# Designing a minibinder for an archaeal dephospho-CoA kinase

A tyrosine sits on a short helix near the start of the target, an archaeal GTP-dependent dephospho-CoA kinase. Beside it lie a loop carrying a glutamate and a proline, and a terminal helix that mixes greasy and charged side chains. An 88-residue minibinder faced this site with its first and third helices.

Target: MKLPEEARQYLKEPLGKLFESTQSGIDYSKKSEFKRLVTVGDVVTAEFLRAGIEPDVAVVDYSIMRASADEDTKKAIENFSASSVRVKNPAGQITEELEEALKAVTPPLKIIIEGEEDLATLPAVLSAPLGSAVIYGQPDQGMVIVEVTEEKKREFEELLELFERE

Starting binder: NKEEEKEYKERYKEFSKLLRKVRKLIKTITNEEDVRELVMEVLEEMRKKGFSIREIKLVIVLLKLSFPKYGSLLDEVLEEFIYEYKRQ

Co-folded model of the target and the binder:
């Protein structure tokens, strides 16, 4: 699936509950006892790991595994003992490879994106079991938690339909 | 092309500003009818400013994500707005 360029701008709006601090989002996650915890993004994944919370699925970008990444974040993700798969996901796309990786999870799993992970929240929500949480970072605003319900899945399907071209 | 990209970015800035203002206002409203009136006015303003039907539908979806308790209300407002729009 390839999304129009304008979709990337509109998807910068929070798609779930916004927590202004990482700590408040972590505290909320501890109390909520989600059936499955999915983190999308290197920083969010590392913050949860450093807080002693291991996600069931961590979607991380290959660029953090390179020299330019924050060392503490890189160490936290590297020390996370989980199976890993590499997935190609070019900018502006949601590839079948990414969708299949998110459907066939045996936790804990690291999905290492070659490309861009910023659209991964969408297929992660659509594929996750009810009662899961999908957590991602919102630049300059904090952390967003999407609690996966039937209604949330329908709304995410509506989003994708609105961005599909004829 | 670069000119279309510029116009799109300016349109997004206006859209984002509107959406933030609307979310703030809905948080302060306790009366369901006042929410209905606000959202209908927002959709009409968007139409007057040249926003597409797609963008109008998108505002509704984003508001449903922010305010689940108003989901049915927001669907009703959108259906009414689209019905009136298509009759012209």
């Amino acid at each position: 699936m390839k999304l129009p360029e304008e979709a990337r701008q509109y998807l910068k709006e929070p798609l779930g509950k916004l927590f202004e601090s990482t700590q408040s989002g972590i505290d909320y996650s501890k109390k909520s006892e989600f059936k499955r915890l999915v983190t999308v993004g290197d920083v969010v994944t590392a913050e949860f790991l450093r807080a002693g919370i291991e996600p069931d699925v961590a979607v991380v970008d290959y660029s953090i595994m390179r020299a330019s990444a924050d060392e503490d974040t890189k160490k936290a993700i590297e020390n996370f003992s989980a199976s890993s798969v590499r997935v190609k996901n070019p900018a502006g796309q949601i590839t079948e490879e990414l969708e299949e990786a998110l459907k066939a999870v045996t936790p804990p799993l690291k999905i290492i994106i070659e490309g861009e992970e910023d659209l991964a929240t969408l297929p992660a929500v659509l594929s996750a079991p009810l009662g899961s949480a999908v957590i991602y970072g919102q630049p300059d605003q904090g952390m967003v938690i999407v609690e996966v319900t039937e209604e949330k899945k329908r709304e995410f399907e509506e989003l994708l339909e609105l961005f599909e071209r004829e | 092309n670069k000119e279309e990209e510029k116009e799109y970015k300016e349109r997004y800035k206006e859209f984002s500003k509107l959406l933030r203002k609307v979310r703030k206002l809905i948080k302060t409203i306790t009366n369901e009818e006042d929410v209905r009136e606000l959202v209908m006015e927002v959709l009409e303003e968007m139409r007057k400013k040249g926003f597409s039907i797609r963008e109008i539908k998108l505002v509704i979806v984003l508001l449903k994500l922010s305010f689940p308790k108003y989901g049915s209300l927001l669907d009703e407002v959108l259906e009414e707005f689209i019905y009136e729009y298509k009759r012209q």

All structures and binding effects here came from computer prediction, with no laboratory test behind them. Each trial mutated the incumbent, the best binder so far, and was compared with it.

Trial 1. L62H replaced a leucine on the binder's third helix that rested against the target's Glu13. The predicted grip was loosened, and the variant could not be placed reliably on the target. A rigid, polar ring may have fitted this spot less well than leucine.

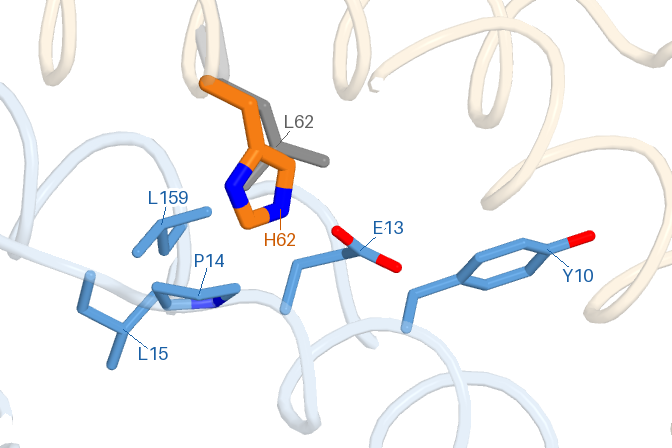
L62H near the target's Tyr10, Glu13 and Leu159, with the old side chain gray, the new one orange and target residues blue. Here and below, any dashes link polar atoms that lie close in one sampled model; the description keeps to bonds found in a majority of the models.

Trial 2. R54V removed a third-helix arginine that formed a salt bridge with the target's Glu6 and lay against its Leu162, hydrogen-bonding to that residue's backbone. The variant was predicted to be less able to bind, and its position was uncertain. Short, uncharged valine probably could not reach those partners.

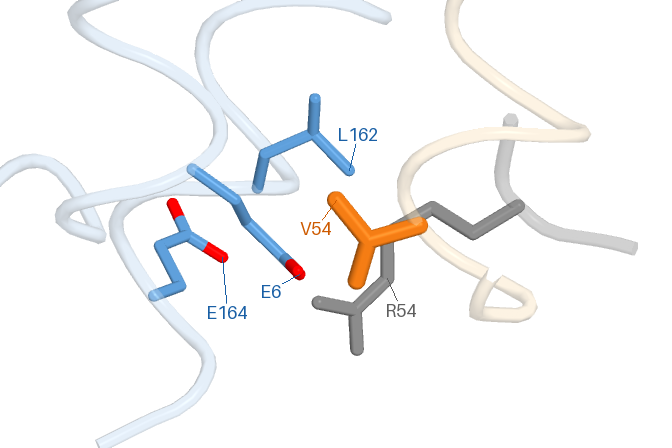
R54V with the target's Glu6, Leu162 and Glu164.

Trial 3. Y12F took the hydroxyl off a first-helix tyrosine, which touched the target's Gln9 and Tyr10 and hydrogen-bonded to Glu13 and the Gln9 backbone. Engagement likely faded, and no dependable arrangement emerged. Phenylalanine cannot make those side-chain hydrogen bonds, which seemed to matter in this version of the binder.

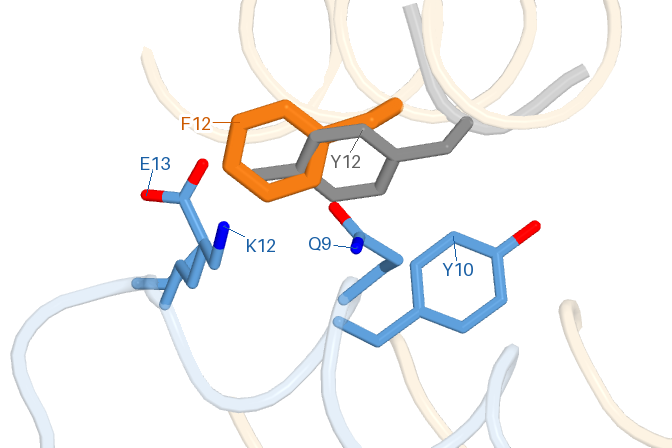
Y12F with the target's Gln9, Tyr10 and Glu13.

Trial 4. F15L exchanged a first-helix ring that leaned on the target's Tyr10 for a leucine. It probably made little difference to binding, and the incumbent stayed. Leucine kept the contact. The binder's Glu55 lost its hydrogen bond to Tyr10, while its Leu62 gained contact with that ring and its Tyr12 with the target's Glu13. A nonpolar side chain apparently sufficed here.

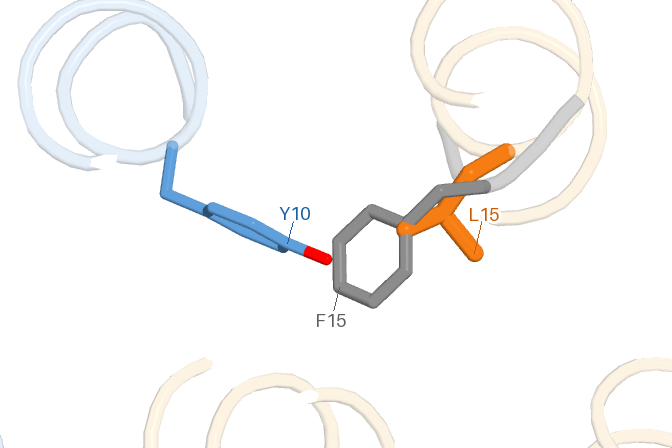
F15L beside the target's Tyr10.

Trial 5. Y12V/E55M changed the binder's Tyr12, with its bonds to the target's Gln9 and Glu13, and third-helix Glu55, which touched and hydrogen-bonded to the target's Tyr10. The modelled grip was far looser than before, with no trustworthy placement. Losing a large ring and polar partners on both helices was a plausible cause, though the blame could not be divided.

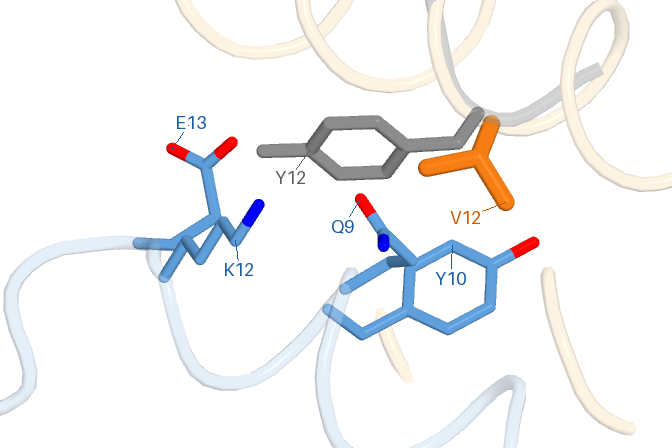
Y12V, laid onto the earlier design's pose, with the target's Gln9, Tyr10 and Glu13.

Trial 6. L58E put a glutamate in place of a third-helix leucine nestled among the target's Tyr10, Leu162 and Phe163. The predicted hold was greatly weakened, and the binder found no convincing position. Burying a carboxylate among greasy side chains would strip away its water and offer little in return.

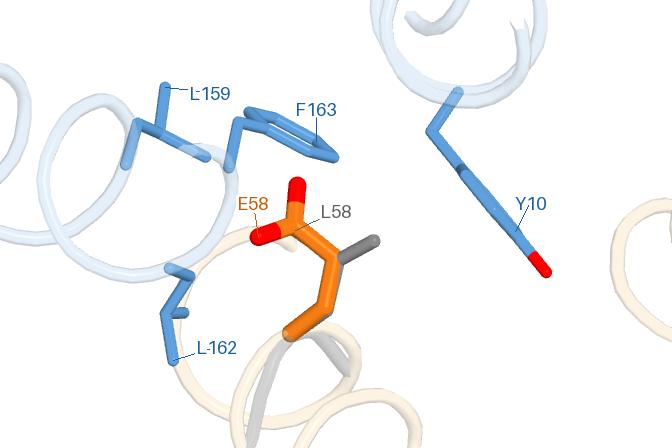
L58E, laid onto the earlier design's pose, with the target's Tyr10, Leu159, Leu162 and Phe163.

Trial 7. L19I/R54K altered first-helix Leu19, which touched the target's Glu13, and the binder's Arg54, which reached its Glu6 and Leu162. The variant was thought about as able to bind, and was not kept. Isoleucine still met Glu13, and lysine preserved the Leu162 contact and backbone bond without the Glu6 salt bridge. Length and a hydrogen-bond donor, which valine lacked, may have mattered more than that bridge.

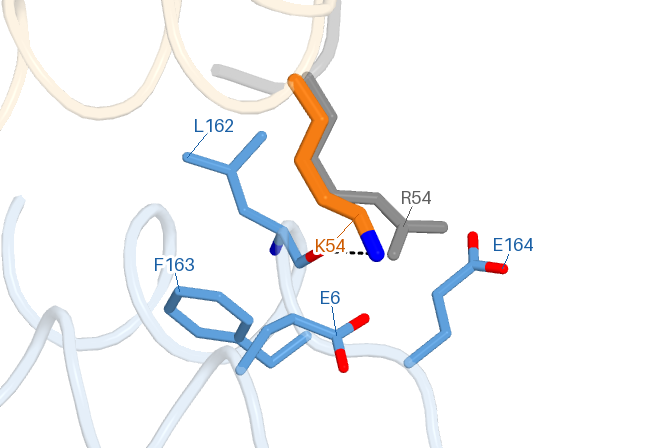
R54K with the target's Glu6, Leu162 and Phe163.

Trial 8. L62R returned to the binder leucine lying against the target's Glu13. Engagement likely fell sharply, and the model could not settle on a pose. An opposite charge nearby was evidently not enough. As with histidine, a bulkier polar group probably suited this space poorly.

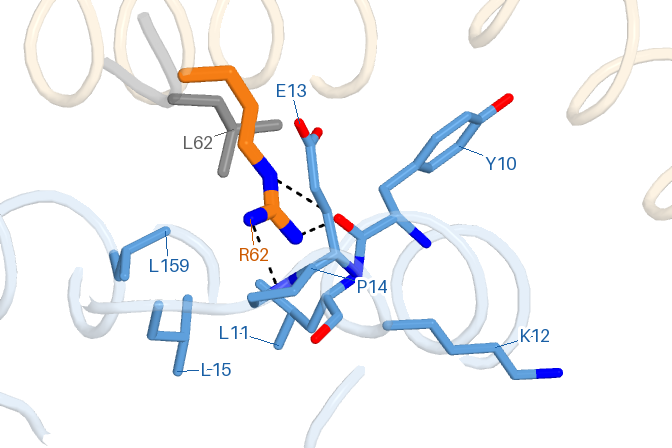
L62R with the target's Tyr10, Glu13, Pro14, Leu15 and Leu159.

Trial 9. Y8E replaced a first-helix tyrosine that touched the target's Glu6 and Gln9 and hydrogen-bonded to the Glu6 backbone. It probably left binding about the same, so the incumbent remained. The glutamate gave up those contacts and brought a like charge near Glu6. Such tolerance suggested a peripheral position.

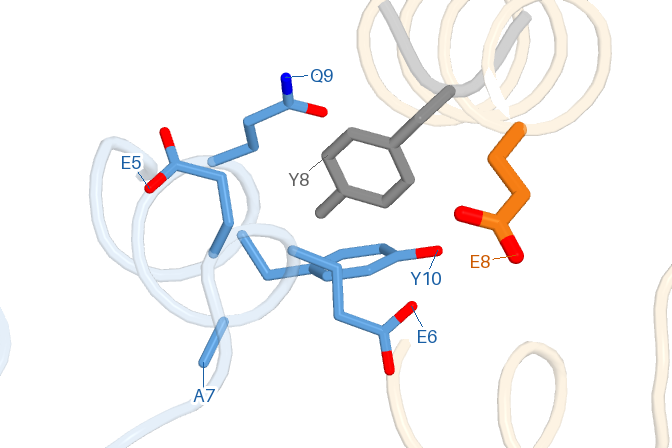
Y8E with the target's Glu5, Glu6 and Gln9.

Trial 10. Y12F/L62A/K64I changed the binder's Tyr12 and Leu62, both partners of the target's Glu13, and third-helix Lys64, which touched the target's Glu155 and paired with its Glu158. The computed grip was looser, and the placement doubtful. Y12F alone had already been unfavorable, so the effects of shrinking position 62 and neutralizing position 64 stayed unknown.

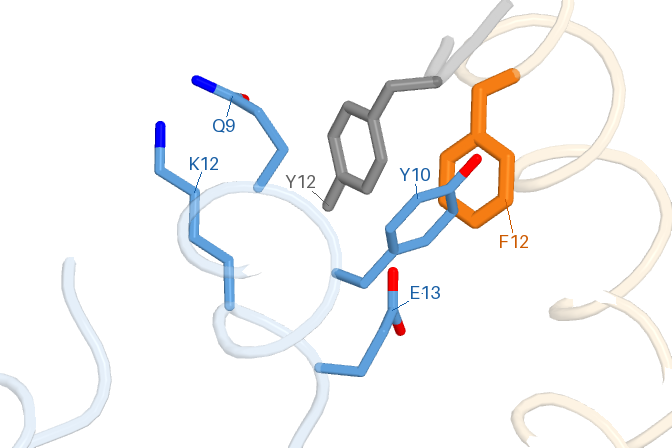
Y12F, laid onto the earlier design's pose, with the target's Gln9, Tyr10 and Glu13.

Trial 11. K64E reversed the charge of the binder lysine beside the target's Glu155 and Glu158. The predicted grip was loosened drastically, leaving no credible pose. The likely reason was repulsion, with a salt bridge traded for a carboxylate next to other carboxylates.

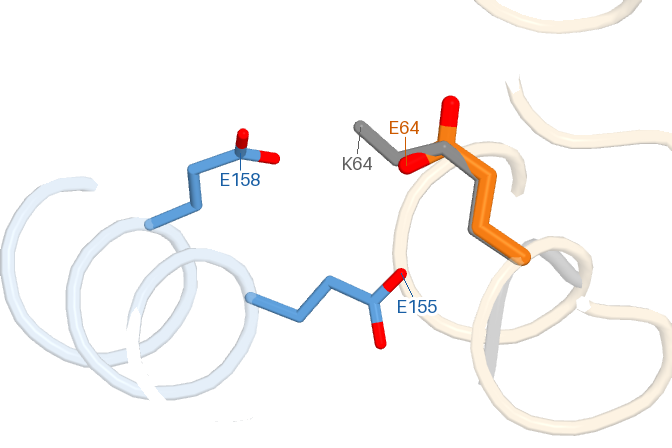
K64E, laid onto the earlier design's pose, with the target's Glu155 and Glu158.

Trial 12. S66Q lengthened a serine at the end of the binder's third helix that had no consistent contact with the target. The variant was predicted to be far better able to bind, and became the incumbent. Glutamine lay against the target's Pro14 and hydrogen-bonded to its backbone. The binder's Lys27 also paired with the target's Glu20 and its Pro68 met Lys17, although its Arg54 lost the backbone bond to Leu162. The longer reach seemingly anchored the binder along the target's loop.

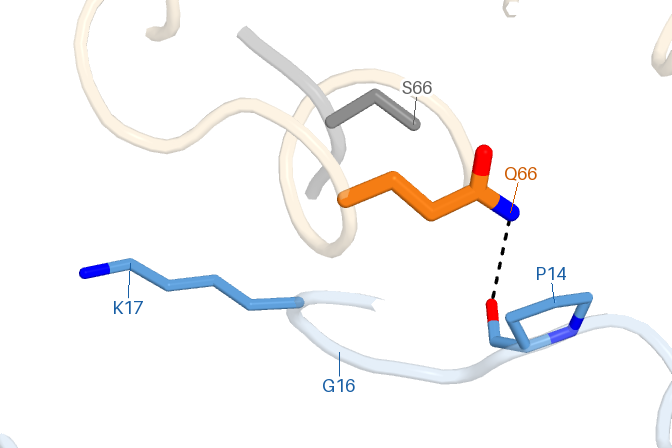
S66Q with the target's Pro14, Gly16 and Lys17.

Trial 13. R11K/L58I changed first-helix Arg11, which only grazed the target's Tyr10, and the binder's Leu58, set among Tyr10, Leu162 and Phe163. Engagement likely intensified, and both mutations were carried forward. Lysine made no lasting contact, while isoleucine kept leucine's partners. The binder's Arg54 regained its backbone bond and its Val61 reached the target's Glu155, but its Lys64 lost the Glu158 bridge. A subtly better fit was possible, though neither mutation was tested alone.

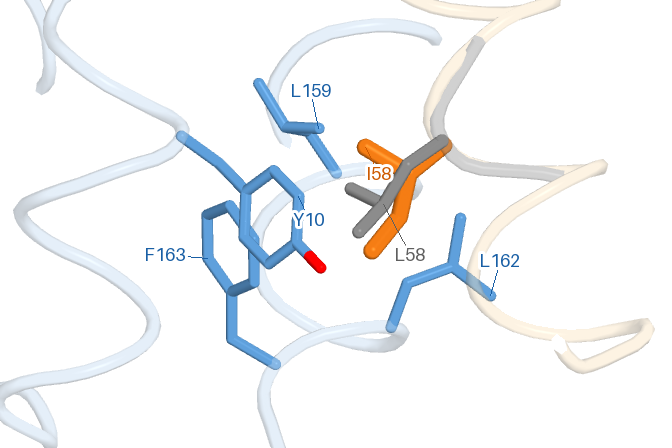
L58I with the target's Tyr10, Leu159, Leu162 and Phe163.

Trial 14. Q66M replaced the binder glutamine that touched and hydrogen-bonded to the target's Pro14. It probably impaired binding, and was dropped. Methionine still rested on the proline but made no backbone bond, suggesting that the amide contributed something beyond length in this setting.

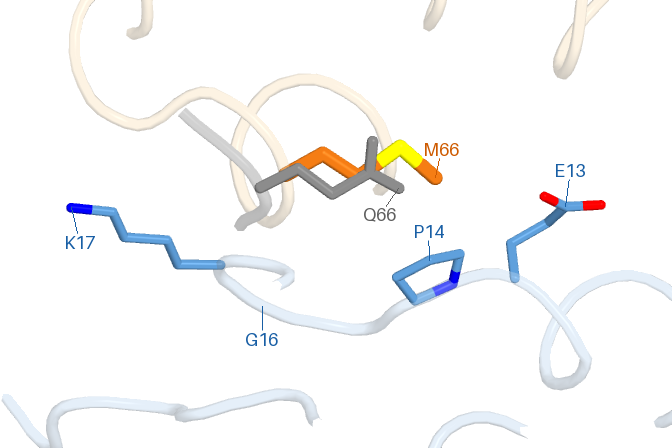
Q66M with the target's Glu13, Pro14, Gly16 and Lys17.

Trial 15. Y8L/Y12F/S16H reworked the binder's first helix. By then Tyr8 touched the target's Glu5, Glu6 and Gln9, Tyr12 touched its Gln9 and Tyr10 without hydrogen bonds, and Ser16 bonded to its Glu13. The predicted grip was tighter than before, making this the incumbent. Leucine made no regular contact, and phenylalanine spanned Glu6, Gln9 and Tyr10. Histidine lay against Glu13 and bonded to both it and the Gln9 backbone, the partners Tyr12 originally held. That may explain why Y12F was now acceptable, but no single mutation could be credited.

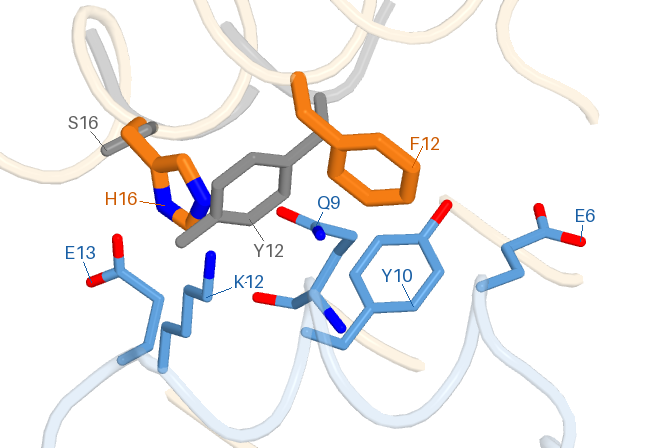
Y12F and S16H with the target's Glu6, Gln9, Tyr10 and Glu13.

Trial 16. L19M/R54K revisited the binder's Leu19, against the target's Glu13, and its Arg54, which held Glu6 and Leu162 but sat near the target's like-charged Arg165. The modelled grip was kept much as it was, and the incumbent stood. Methionine maintained the Glu13 contact, lysine only touched Leu162, and the binder's Leu8 reached Glu6. Relief from repulsion may have offset the lost polar bonds.

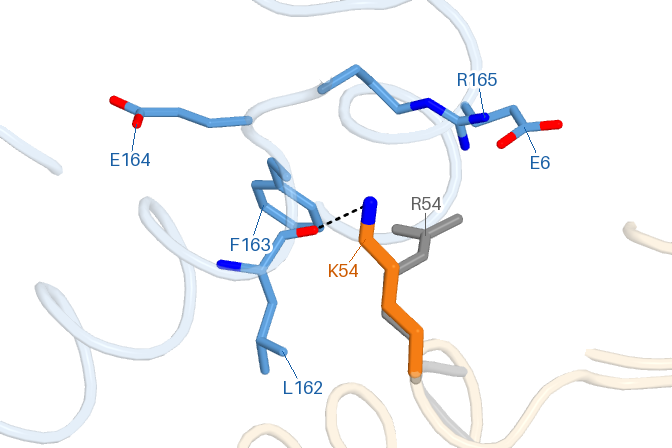
R54K with the target's Glu6, Leu162 and Arg165.

Trial 17. Q66D put a short acid in place of the binder glutamine bonded to the target's Pro14. The variant was expected to be far less able to bind. Aspartate scarcely reached the proline. The binder's Arg23 lost contact with Pro14, its Lys27 with Glu20 and its Arg54 its packing against Leu162, although its Lys64 regained the target's Glu158. Aspartate cannot donate a hydrogen bond to a backbone carbonyl, and its charge probably made matters worse.

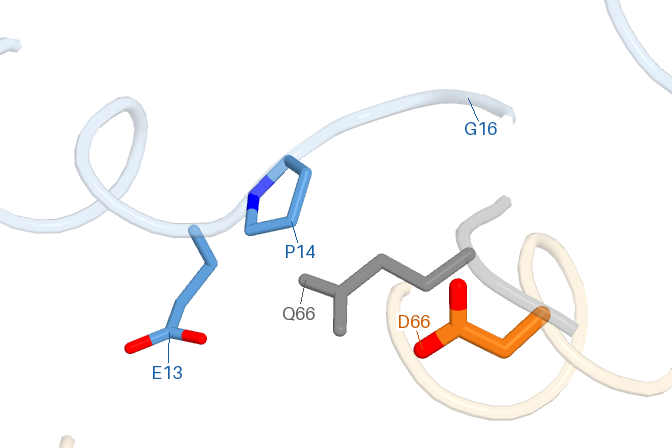
Q66D with the target's Glu13, Pro14 and Gly16.

Trial 18. L19M/Q66M changed the binder residues touching the target's Glu13 and Pro14, respectively. Engagement likely remained steady, and the incumbent was retained. Both methionines kept those contacts, without the Pro14 hydrogen bond. The binder's His16 shifted its bond from the Gln9 backbone to the side chain, while its Lys64 lost a bridge to Glu155 and its Pro68 left Lys17. The contacts did not explain why Q66M was tolerated this time.

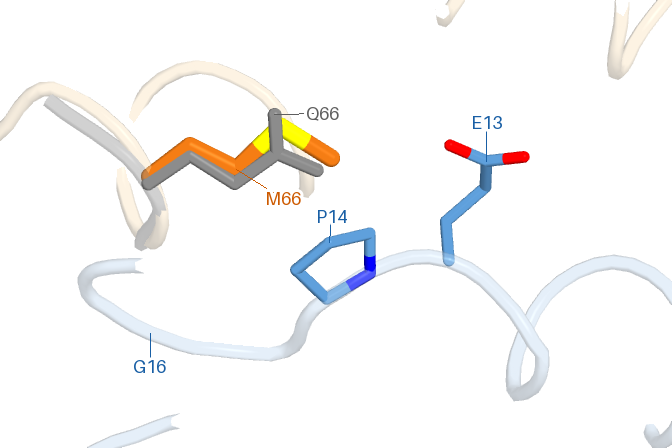
Q66M with the target's Glu13, Pro14 and Gly16.

The best design came from trial 15 and carried Y8L/R11K/Y12F/S16H/L58I/S66Q. It was predicted to bind far better than the starting design, with a confidently modelled interface.

Final binder: NKEEEKELKEKFKEFHKLLRKVRKLIKTITNEEDVRELVMEVLEEMRKKGFSIREIKIVIVLLKLQFPKYGSLLDEVLEEFIYEYKRQ

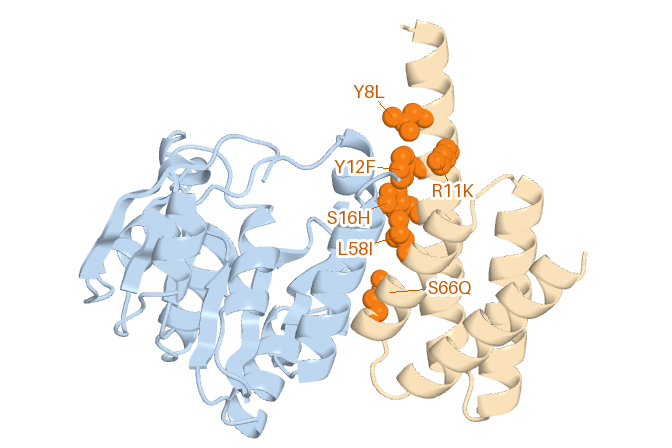
The final complex, with the target pale blue, the binder pale orange and side chains that differ from the start as orange spheres.

For this target, the predictions favored a nonpolar center. Leucine or isoleucine at binder position 58 met the target's Tyr10, Leu162 and Phe163, with leucine at 62 alongside. Binder residues Phe12 and Phe15 flanked Tyr10, while Val61 and Leu65 covered the target's terminal helix.

Around that center, they favored side chains able to reach polar partners. Glutamine at binder position 66, bonded to the target's Pro14 backbone, gave the clearest gain. The target's Gln9 backbone and Glu13 were served by the binder's Tyr12, or by His16 alongside Phe12. Arginine or lysine suited binder position 54, and lysine at 64 faced the target's Glu155 and Glu158. Binder positions 8, 15 and 19 tolerated the changes tried.

The predictions argued against acids at binder positions 58, 64 and 66, histidine or arginine at 62, valine at 54, and removing the Tyr12 hydroxyl from the starting design with nothing to take over its bonds.